Substitutions in a minibinder against a DUF3168 domain-containing protein

The target is a DUF3168 domain-containing protein from Anaerotignum.

Target sequence: MLQNDLYQLLAKTGLDVYFYQTEEPVSPPYVVYLRDGTASWGSDDRNFIRKDSYIVEFYSVKQDAENQGKIETLLDSAGINYTTVESYLQDEGLYMVAFYFDIVRKV

Starting binder sequence: SKKDEELFRKSFIRLVNRAEQLLGPLTDAQLLQLRALFEEAFAKAIKQYSDDDQIATIAMVKARRKFLKAQ

Co-folded model of the target and the binder:
Amino acid sequence: MLQNDLYQLLAKTGLDVYFYQTEEPVSPPYVVYLRDGTASWGSDDRNFIRKDSYIVEFYSVKQDAENQGKIETLLDSAGINYTTVESYLQDEGLYMVAFYFDIVRKV
Amino acid sequence: SKKDEELFRKSFIRLVNRAEQLLGPLTDAQLLQLRALFEEAFAKAIKQYSDDDQIATIAMVKARRKFLKAQ
Repeated sequence: MLQNDLYQLLAKTGLDVYFYQTEEPVSPPYVVYLRDGTASWGSDDRNFIRKDSYIVEFYSVKQDAENQGKIETLLDSAGINYTTVESYLQDEGLYMVAFYFDIVRKV
Repeated sequence: SKKDEELFRKSFIRLVNRAEQLLGPLTDAQLLQLRALFEEAFAKAIKQYSDDDQIATIAMVKARRKFLKAQ
């Protein structure tokens, strides 16, 4: 899945989705996603495989199980195994749930 | 401590890699700015959390958000 394909998947939540950064001040809830790294293997260009590591960050004013569940359902439906880190960003007044996962793609 | 120093180093390298995927190679000035923001966020995070993944994630998130806003 290319970066644009992940954007399109996340957009199905109906939430605003941003790559790496929000534009001007934006009201929660929203999603930010970014690439955390890439691994490659295969020495033959016929079957070259890449694994892209992504982070999806869900931001909300208060804990929001409904919208978090939409993201989880989309990732589950895509067969993506993820882990989560949750925290409260006191300086910004925001809850954040970060989803860490890899996407395998043919180059 | 040695544990905290290693966590800092690994997390900062990861943070730089994330920024460079968006912006291309950072200038020396950008690297110094990003490091200063990360140092501040990391120092606060180790006071508030004990889990390494939370510390690293929160510090990197805070530093990234401030850094990109300033660009």

All structures and changes in binding described here are computational predictions, not measurements.

1. Q: What does Q21I/R64H do to the starting binder, the first parent? A: It is expected to reduce affinity, so the parent stays. In binder helix 3, Arg64 lies against target Leu34 and forms a salt bridge with target Glu57, whereas the shorter, mostly neutral histidine holds no steady contact. In helix 1, Ile21 settles against target Tyr20, while binder Arg18 switches its salt bridge from target Asp36 to Glu57. Losing Arg64 is a plausible cause, but the two substitutions are not tested separately.

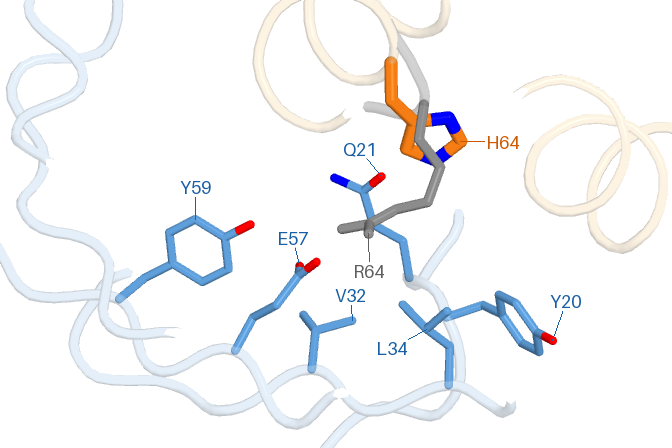
R64H near target Leu34 and Glu57, with the old side chain gray, the new one orange and target residues blue. These views use one predicted model apiece and draw its polar contacts as dashes; the text counts only contacts that most of the models share.

2. Q: How does Q48T/I58M compare with the parent? A: Predicted affinity is about the same, and neither substitution is kept. Binder Gln48, in helix 2, only grazes target Gln90, so threonine has little to lose. In helix 3, Ile58 rests on target Ser87 and Leu89. Methionine keeps only Leu89, which binder Val61 now also meets, suggesting an even exchange of packing.

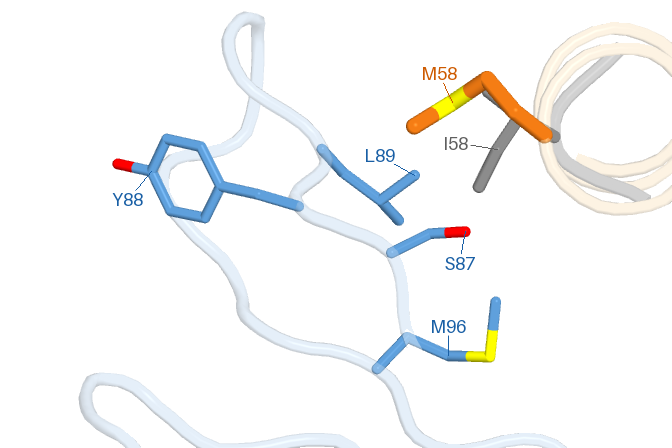
I58M beside target Ser87, Tyr88, Leu89 and Met96.

3. Q: What happens with R64N/R65L in helix 3? A: This candidate is far less likely to bind, by the model, and is dropped. In the parent, Arg64 pairs with target Glu57, while Arg65 pairs with target Glu92 and hydrogen-bonds to target Tyr30 and Tyr59. The candidate cannot be placed reliably on the target, so its contacts are unknown. Removing both positive charges probably leaves those glutamates without suitable partners.

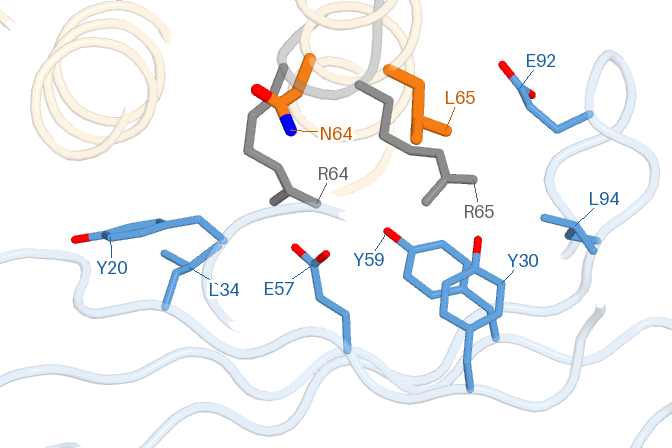
R64N/R65L with target Tyr30, Glu57, Tyr59 and Glu92.

4. Q: What is the effect of R18H in helix 1? A: It is expected to enhance affinity greatly, and the candidate becomes the parent. Binder Arg18 touches target Leu34 and forms a salt bridge with target Asp36; histidine fits against both and hydrogen-bonds to Asp36. Nearby, binder Gln21 gains contact with target Tyr20 and a hydrogen bond to the backbone of target Arg35. Binder Leu22 reaches target Gln21, although binder Arg64 leaves Leu34. The compact ring may let helix 1 sit more snugly.

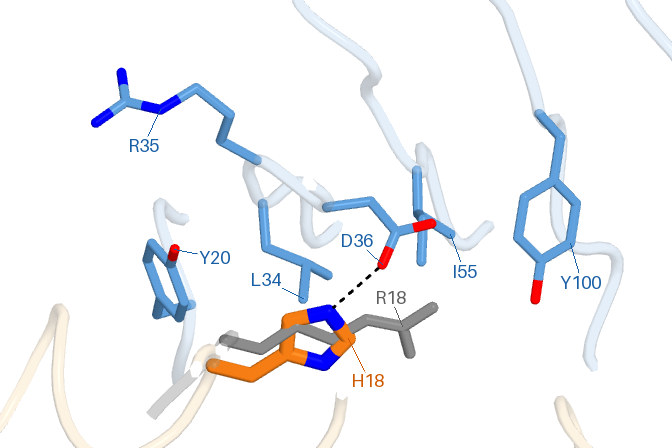
R18H among target Tyr20, Leu34, Arg35 and Asp36.

5. Q: Does Y49L, in a binder loop, change the prediction? A: Expected affinity hardly moves, and the parent keeps Tyr49. The tyrosine hydrogen-bonds to target Ser87, while leucine has no hydroxyl and makes no lasting contact. That bond appears to contribute little in this parent.

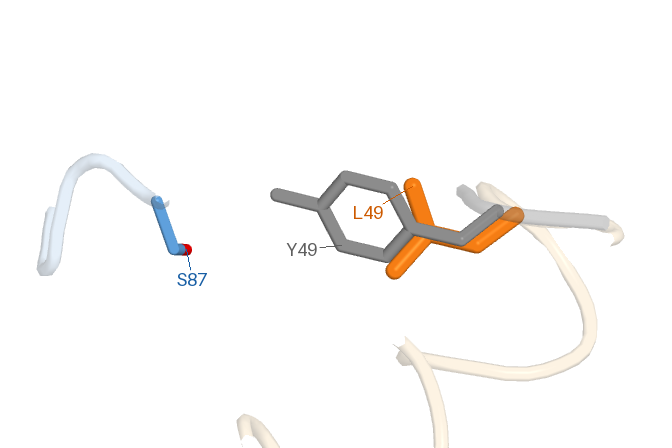
Y49L next to target Ser87.

6. Q: How does K62L in helix 3 fare? A: The model finds it about as likely to bind as the parent, which is retained. Binder Lys62 lies along target Leu89, but leucine only brushes that residue. Elsewhere, binder Lys44 gains a salt bridge with target Asp91. A more hydrophobic side chain does not automatically pack better against a hydrophobic neighbor.

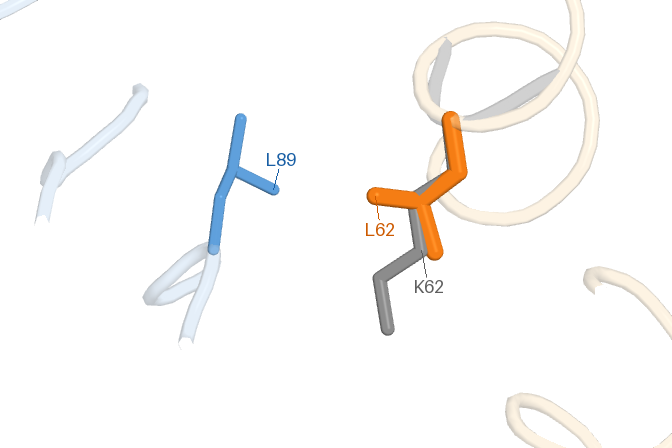
K62L next to target Leu89.

7. Q: What follows from K66R/L68V, toward the end of helix 3? A: Modelled affinity is essentially unchanged, so the pair is not carried forward. Binder Lys66 forms a salt bridge with target Asp91 that arginine does not maintain, and the bridge from binder Lys69 to target Glu92 also goes. Binder Val68 sits against target Gln21, which leucine only skims. These changes may offset one another, or each may matter little.

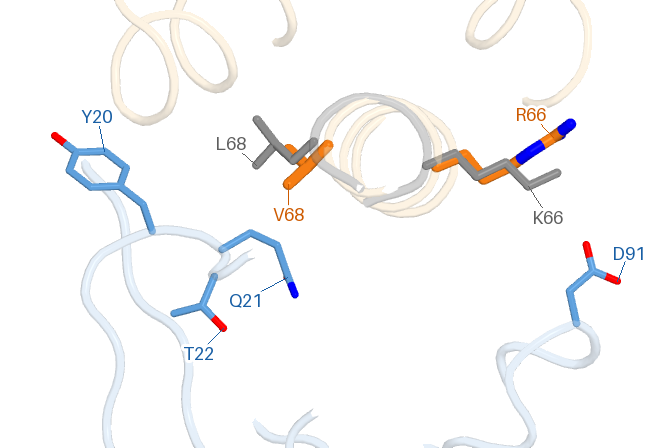
K66R/L68V with target Tyr20, Gln21 and Asp91.

8. Q: What does the model make of R14I/Q54F? A: The candidate is expected to be a much weaker binder and is set aside. In the parent, Arg14 in helix 1 forms a salt bridge with target Asp36. Gln54 in helix 3 rests on target Val85 and hydrogen-bonds to the backbone of target Glu86. Neither new side chain can supply those polar interactions, but no dependable complex emerges, and this pair alone cannot show which loss matters.

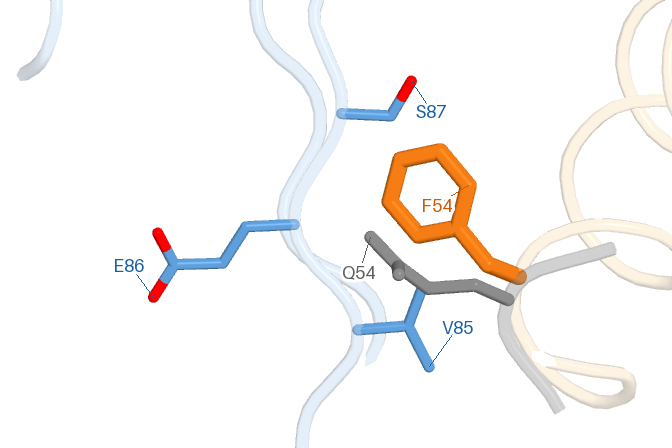
Q54F beside target Val85, Glu86 and Ser87.

9. Q: What about Q54L on its own? A: A large drop in affinity is predicted, and the parent stands. The model finds no convincing arrangement for this candidate. Leucine is close to glutamine in size but cannot form its hydrogen bond to the backbone of target Glu86. Binder position 54 is therefore sensitive to substitution, though that does not prove the bond is required.

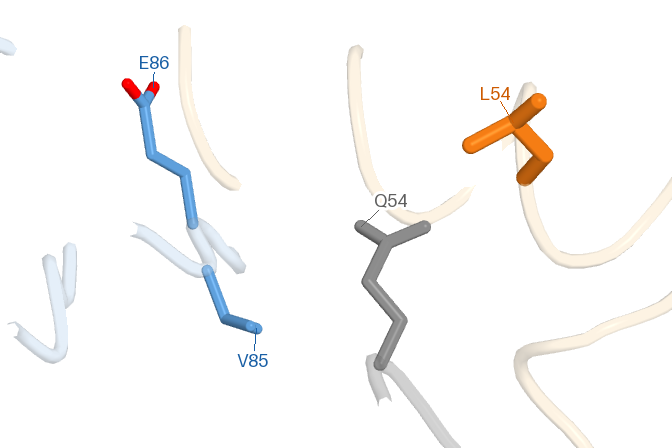
Q54L laid onto the parent's pose, near target Val85 and Glu86.

10. Q: How does Q54Y/L68Y compare? A: It is expected to bind about as well as the parent and is not adopted. Binder Tyr54 keeps the contact with target Val85 without the bond to Glu86, and binder Tyr68 leans on target Gln21 more than leucine does. The backbone bond is thus dispensable here. Tyr68 might compensate, but the contacts do not explain why tyrosine at 54 is tolerated when leucine is not.

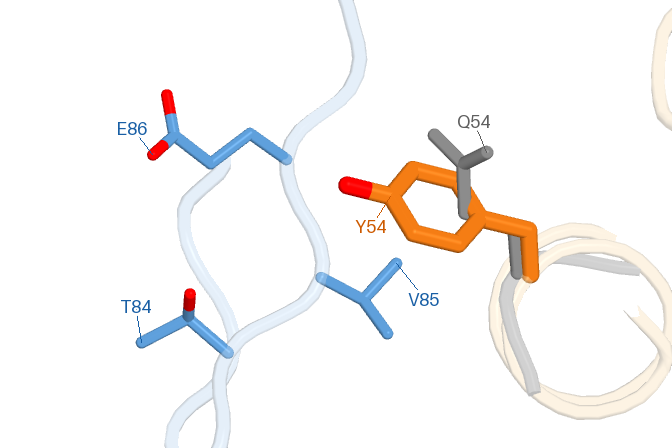
Q54Y beside target Thr84, Val85 and Glu86.

11. Q: What comes of R14M/M60I? A: The pair is expected to reduce affinity and is discarded. Binder Met14 only grazes target Asp36, where arginine forms a salt bridge, and binder Gln21 loses its packing against target Tyr20. In helix 3, Ile60 gives up methionine's faint contact with target Tyr100. The lost charge pairing seems the likelier cause, although no candidate isolates it.

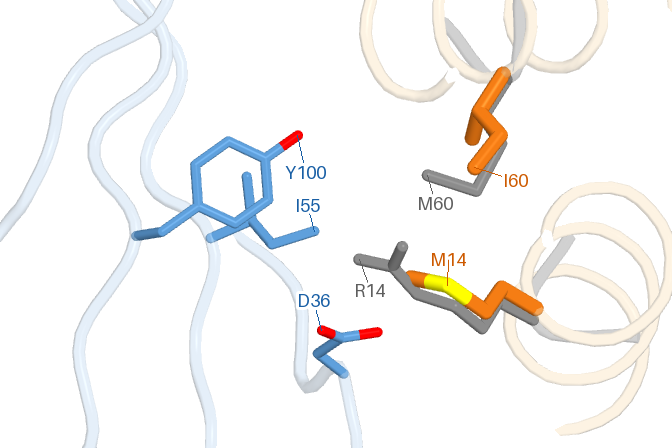
R14M/M60I with target Asp36, Ile55 and Tyr100.

12. Q: What does L22G/I58H do? A: This candidate is more likely to bind, by the model, and becomes the parent. Binder Ile58 simply touches target Ser87, whereas histidine hydrogen-bonds to it and lies against target Leu89. Binder Tyr49 shifts its hydrogen bond from Ser87 to the backbone of target Tyr88. In helix 1, Gly22 gives up most of leucine's contact with target Tyr20 and Gln21, and the backbone of binder Ala19 replaces binder Gln21 as a hydrogen-bond partner of Tyr20. Histidine may suit its partly polar patch, and glycine may make room for Tyr20; the credit belongs to the pair.

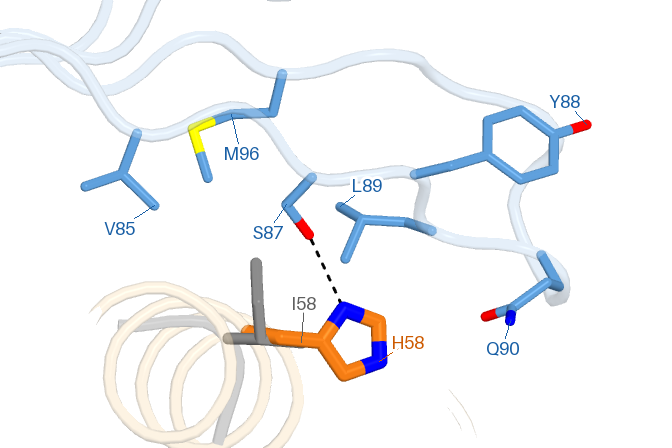
I58H among target Ser87, Tyr88, Leu89 and Met96.

13. Q: How does Q21N/R65H fare? A: It is expected to be a stronger binder, and both substitutions pass into the new parent. Binder His65 stays against target Tyr59 and Glu92 and hydrogen-bonds to both, replacing arginine's salt bridge to Glu92 and bond to target Tyr30. Binder Asn21 still touches target Arg35 but lacks glutamine's bond to its backbone. Target Tyr20 loses its bond to binder Ala19 and gains packing from binder Leu23 and Arg64. Together, the shorter side chains may allow a closer fit.

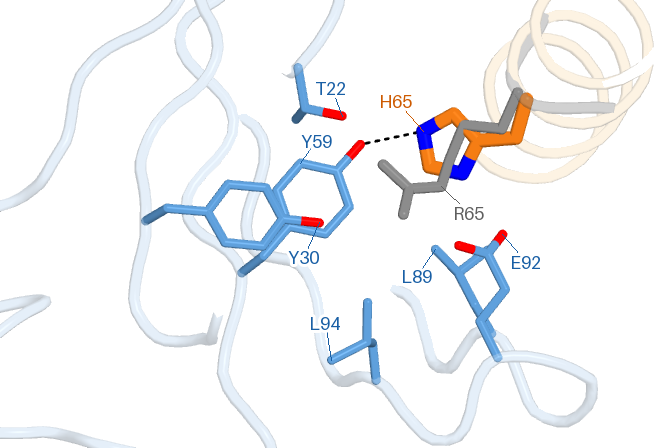
R65H near target Tyr30, Tyr59 and Glu92.

14. Q: What is predicted for G22Q/K62Y? A: Affinity is expected to fall sharply, so the parent is kept. Both new side chains gain contacts where the old ones have hardly any: binder Gln22 meets target Tyr20 and hydrogen-bonds to target Gln21, and binder Tyr62 bonds to target Asp91. However, binder Leu23 and Arg64 come away from Tyr20, and binder Asn21 from target Arg35. The added bulk may disturb the surrounding fit by more than the new bonds repay.

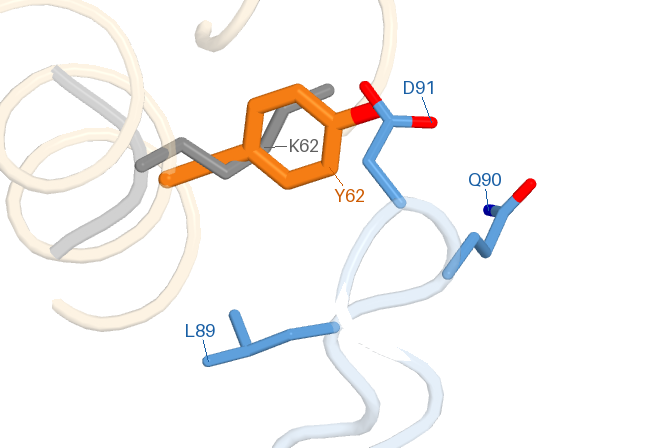
K62Y beside target Leu89, Gln90 and Asp91.

15. Q: What happens with V61L/R64Q in helix 3? A: By the model, binding becomes far less likely, and the candidate is rejected. The parent's Val61 nestles against target Leu89 and Met96, while its Arg64 lies against target Tyr20 and Leu34 and pairs with Glu57. There is no trustworthy structure from which to read new contacts. Leucine may crowd the hydrophobic patch, and glutamine lacks the charge for a salt bridge; either could contribute.

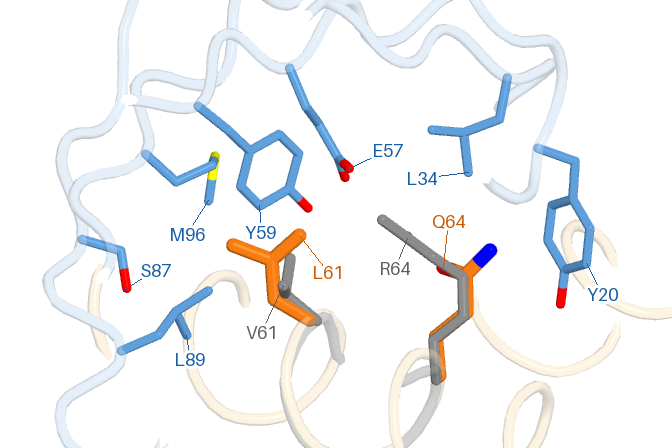
V61L/R64Q laid onto the parent's pose, near target Leu34, Glu57, Leu89 and Met96.

16. Q: Where does Y49F/R64V stand against the parent? A: It is expected to be a far weaker binder and goes no further. Phenylalanine lacks the hydroxyl with which binder Tyr49 can bond to the backbone of target Tyr88, and valine has neither the reach nor the charge of binder Arg64 for target Glu57. The candidate's placement is uncertain. Since Y49L is tolerated in an earlier parent, suspicion falls mainly on position 64.

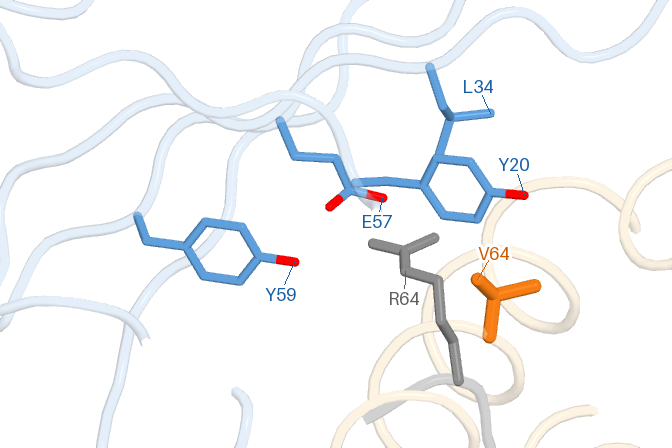
R64V with target Tyr20, Leu34, Glu57 and Tyr59.

17. Q: What is the effect of A19Y/L68N? A: The pair is expected to reduce affinity, and the parent remains. In helix 1, binder Tyr19 lies against target Tyr20, which alanine only brushes, and bonds to it through the binder backbone. Binder Asn68 trades leucine's packing against target Tyr20 and Gln21 for a hydrogen bond to the latter. Binder His18 and Arg64 gain interactions with Tyr20, but packing is lost between binder Asn21 and target Arg35, and between binder His65 and target Glu92. The losses may outweigh the new bonds.

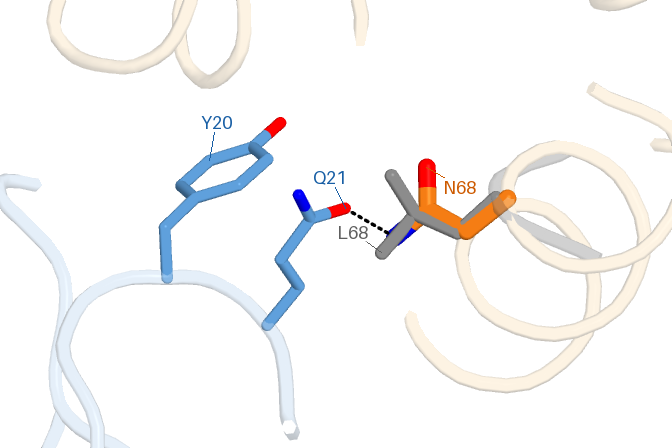
L68N beside target Tyr20 and Gln21.

18. Q: How does H58R/K62L compare? A: Predicted affinity stays about level, and the parent is retained. Binder Arg58 keeps histidine's hydrogen bond to target Ser87 and adds bonds to target Gln90 and the Tyr88 backbone, but gives up packing against target Leu89. Binder Tyr49 loses its own bond to Tyr88, and binder Leu62, like the lysine, scarcely meets the target. The exchange appears to balance out.

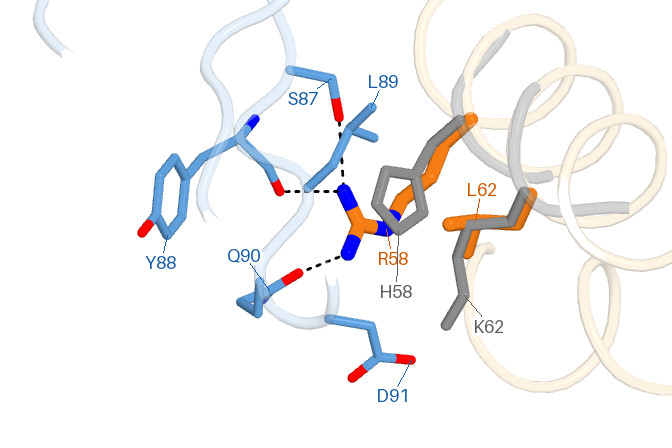
H58R/K62L with target Ser87, Tyr88, Leu89 and Gln90.

The best design overall is candidate 13, which carries R18H/Q21N/L22G/I58H/R65H. It is expected to be a much stronger binder than the start, and its interface is predicted with confidence.

Final binder sequence: SKKDEELFRKSFIRLVNHAENGLGPLTDAQLLQLRALFEEAFAKAIKQYSDDDQIATHAMVKARHKFLKAQ

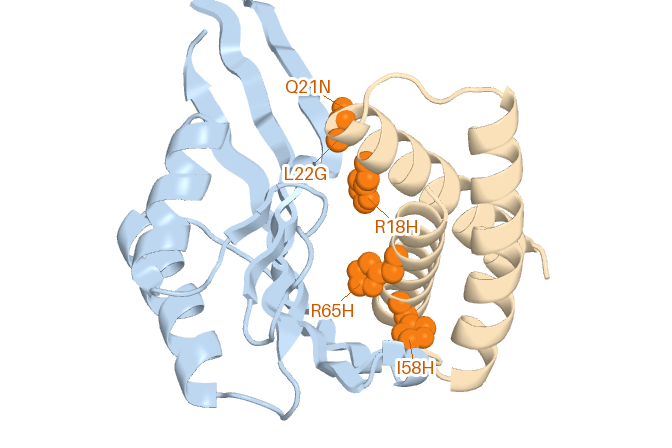
The final complex, with the target pale blue, the binder pale orange and side chains that differ from the start as orange spheres.

The predictions favor a binder that lays helices 1 and 3 across the target's strands and the loop bearing target Tyr20. On helix 1, the clearest preference is for histidine over arginine at 18, fitting against target Leu34 and hydrogen-bonding to Asp36, with binder Arg14 supplying the salt bridge. Compact Asn21 and Gly22 are also favored, though each is supported only as part of a pair.

On helix 3, the predictions favor Gln54 and Thr57 against target Val85, with the threonine bonding to target Tyr100, and a small hydrophobic Val61 against target Leu89 and Met96. They also favor hydrogen-bonding side chains at 58 and 65: histidine or arginine facing target Ser87, and histidine facing target Tyr59 and Glu92. A long, positive Arg64 reaches target Glu57, and binder Leu68 covers target Tyr20 and Gln21.

The predictions argue against leucine at 54 and against enlarging positions 22 and 62 together. Every candidate that replaces Arg14 or Arg64 is also expected to bind more weakly, although each carries a second substitution. Added hydrogen bonds are not favored when they come at the cost of the surrounding packing.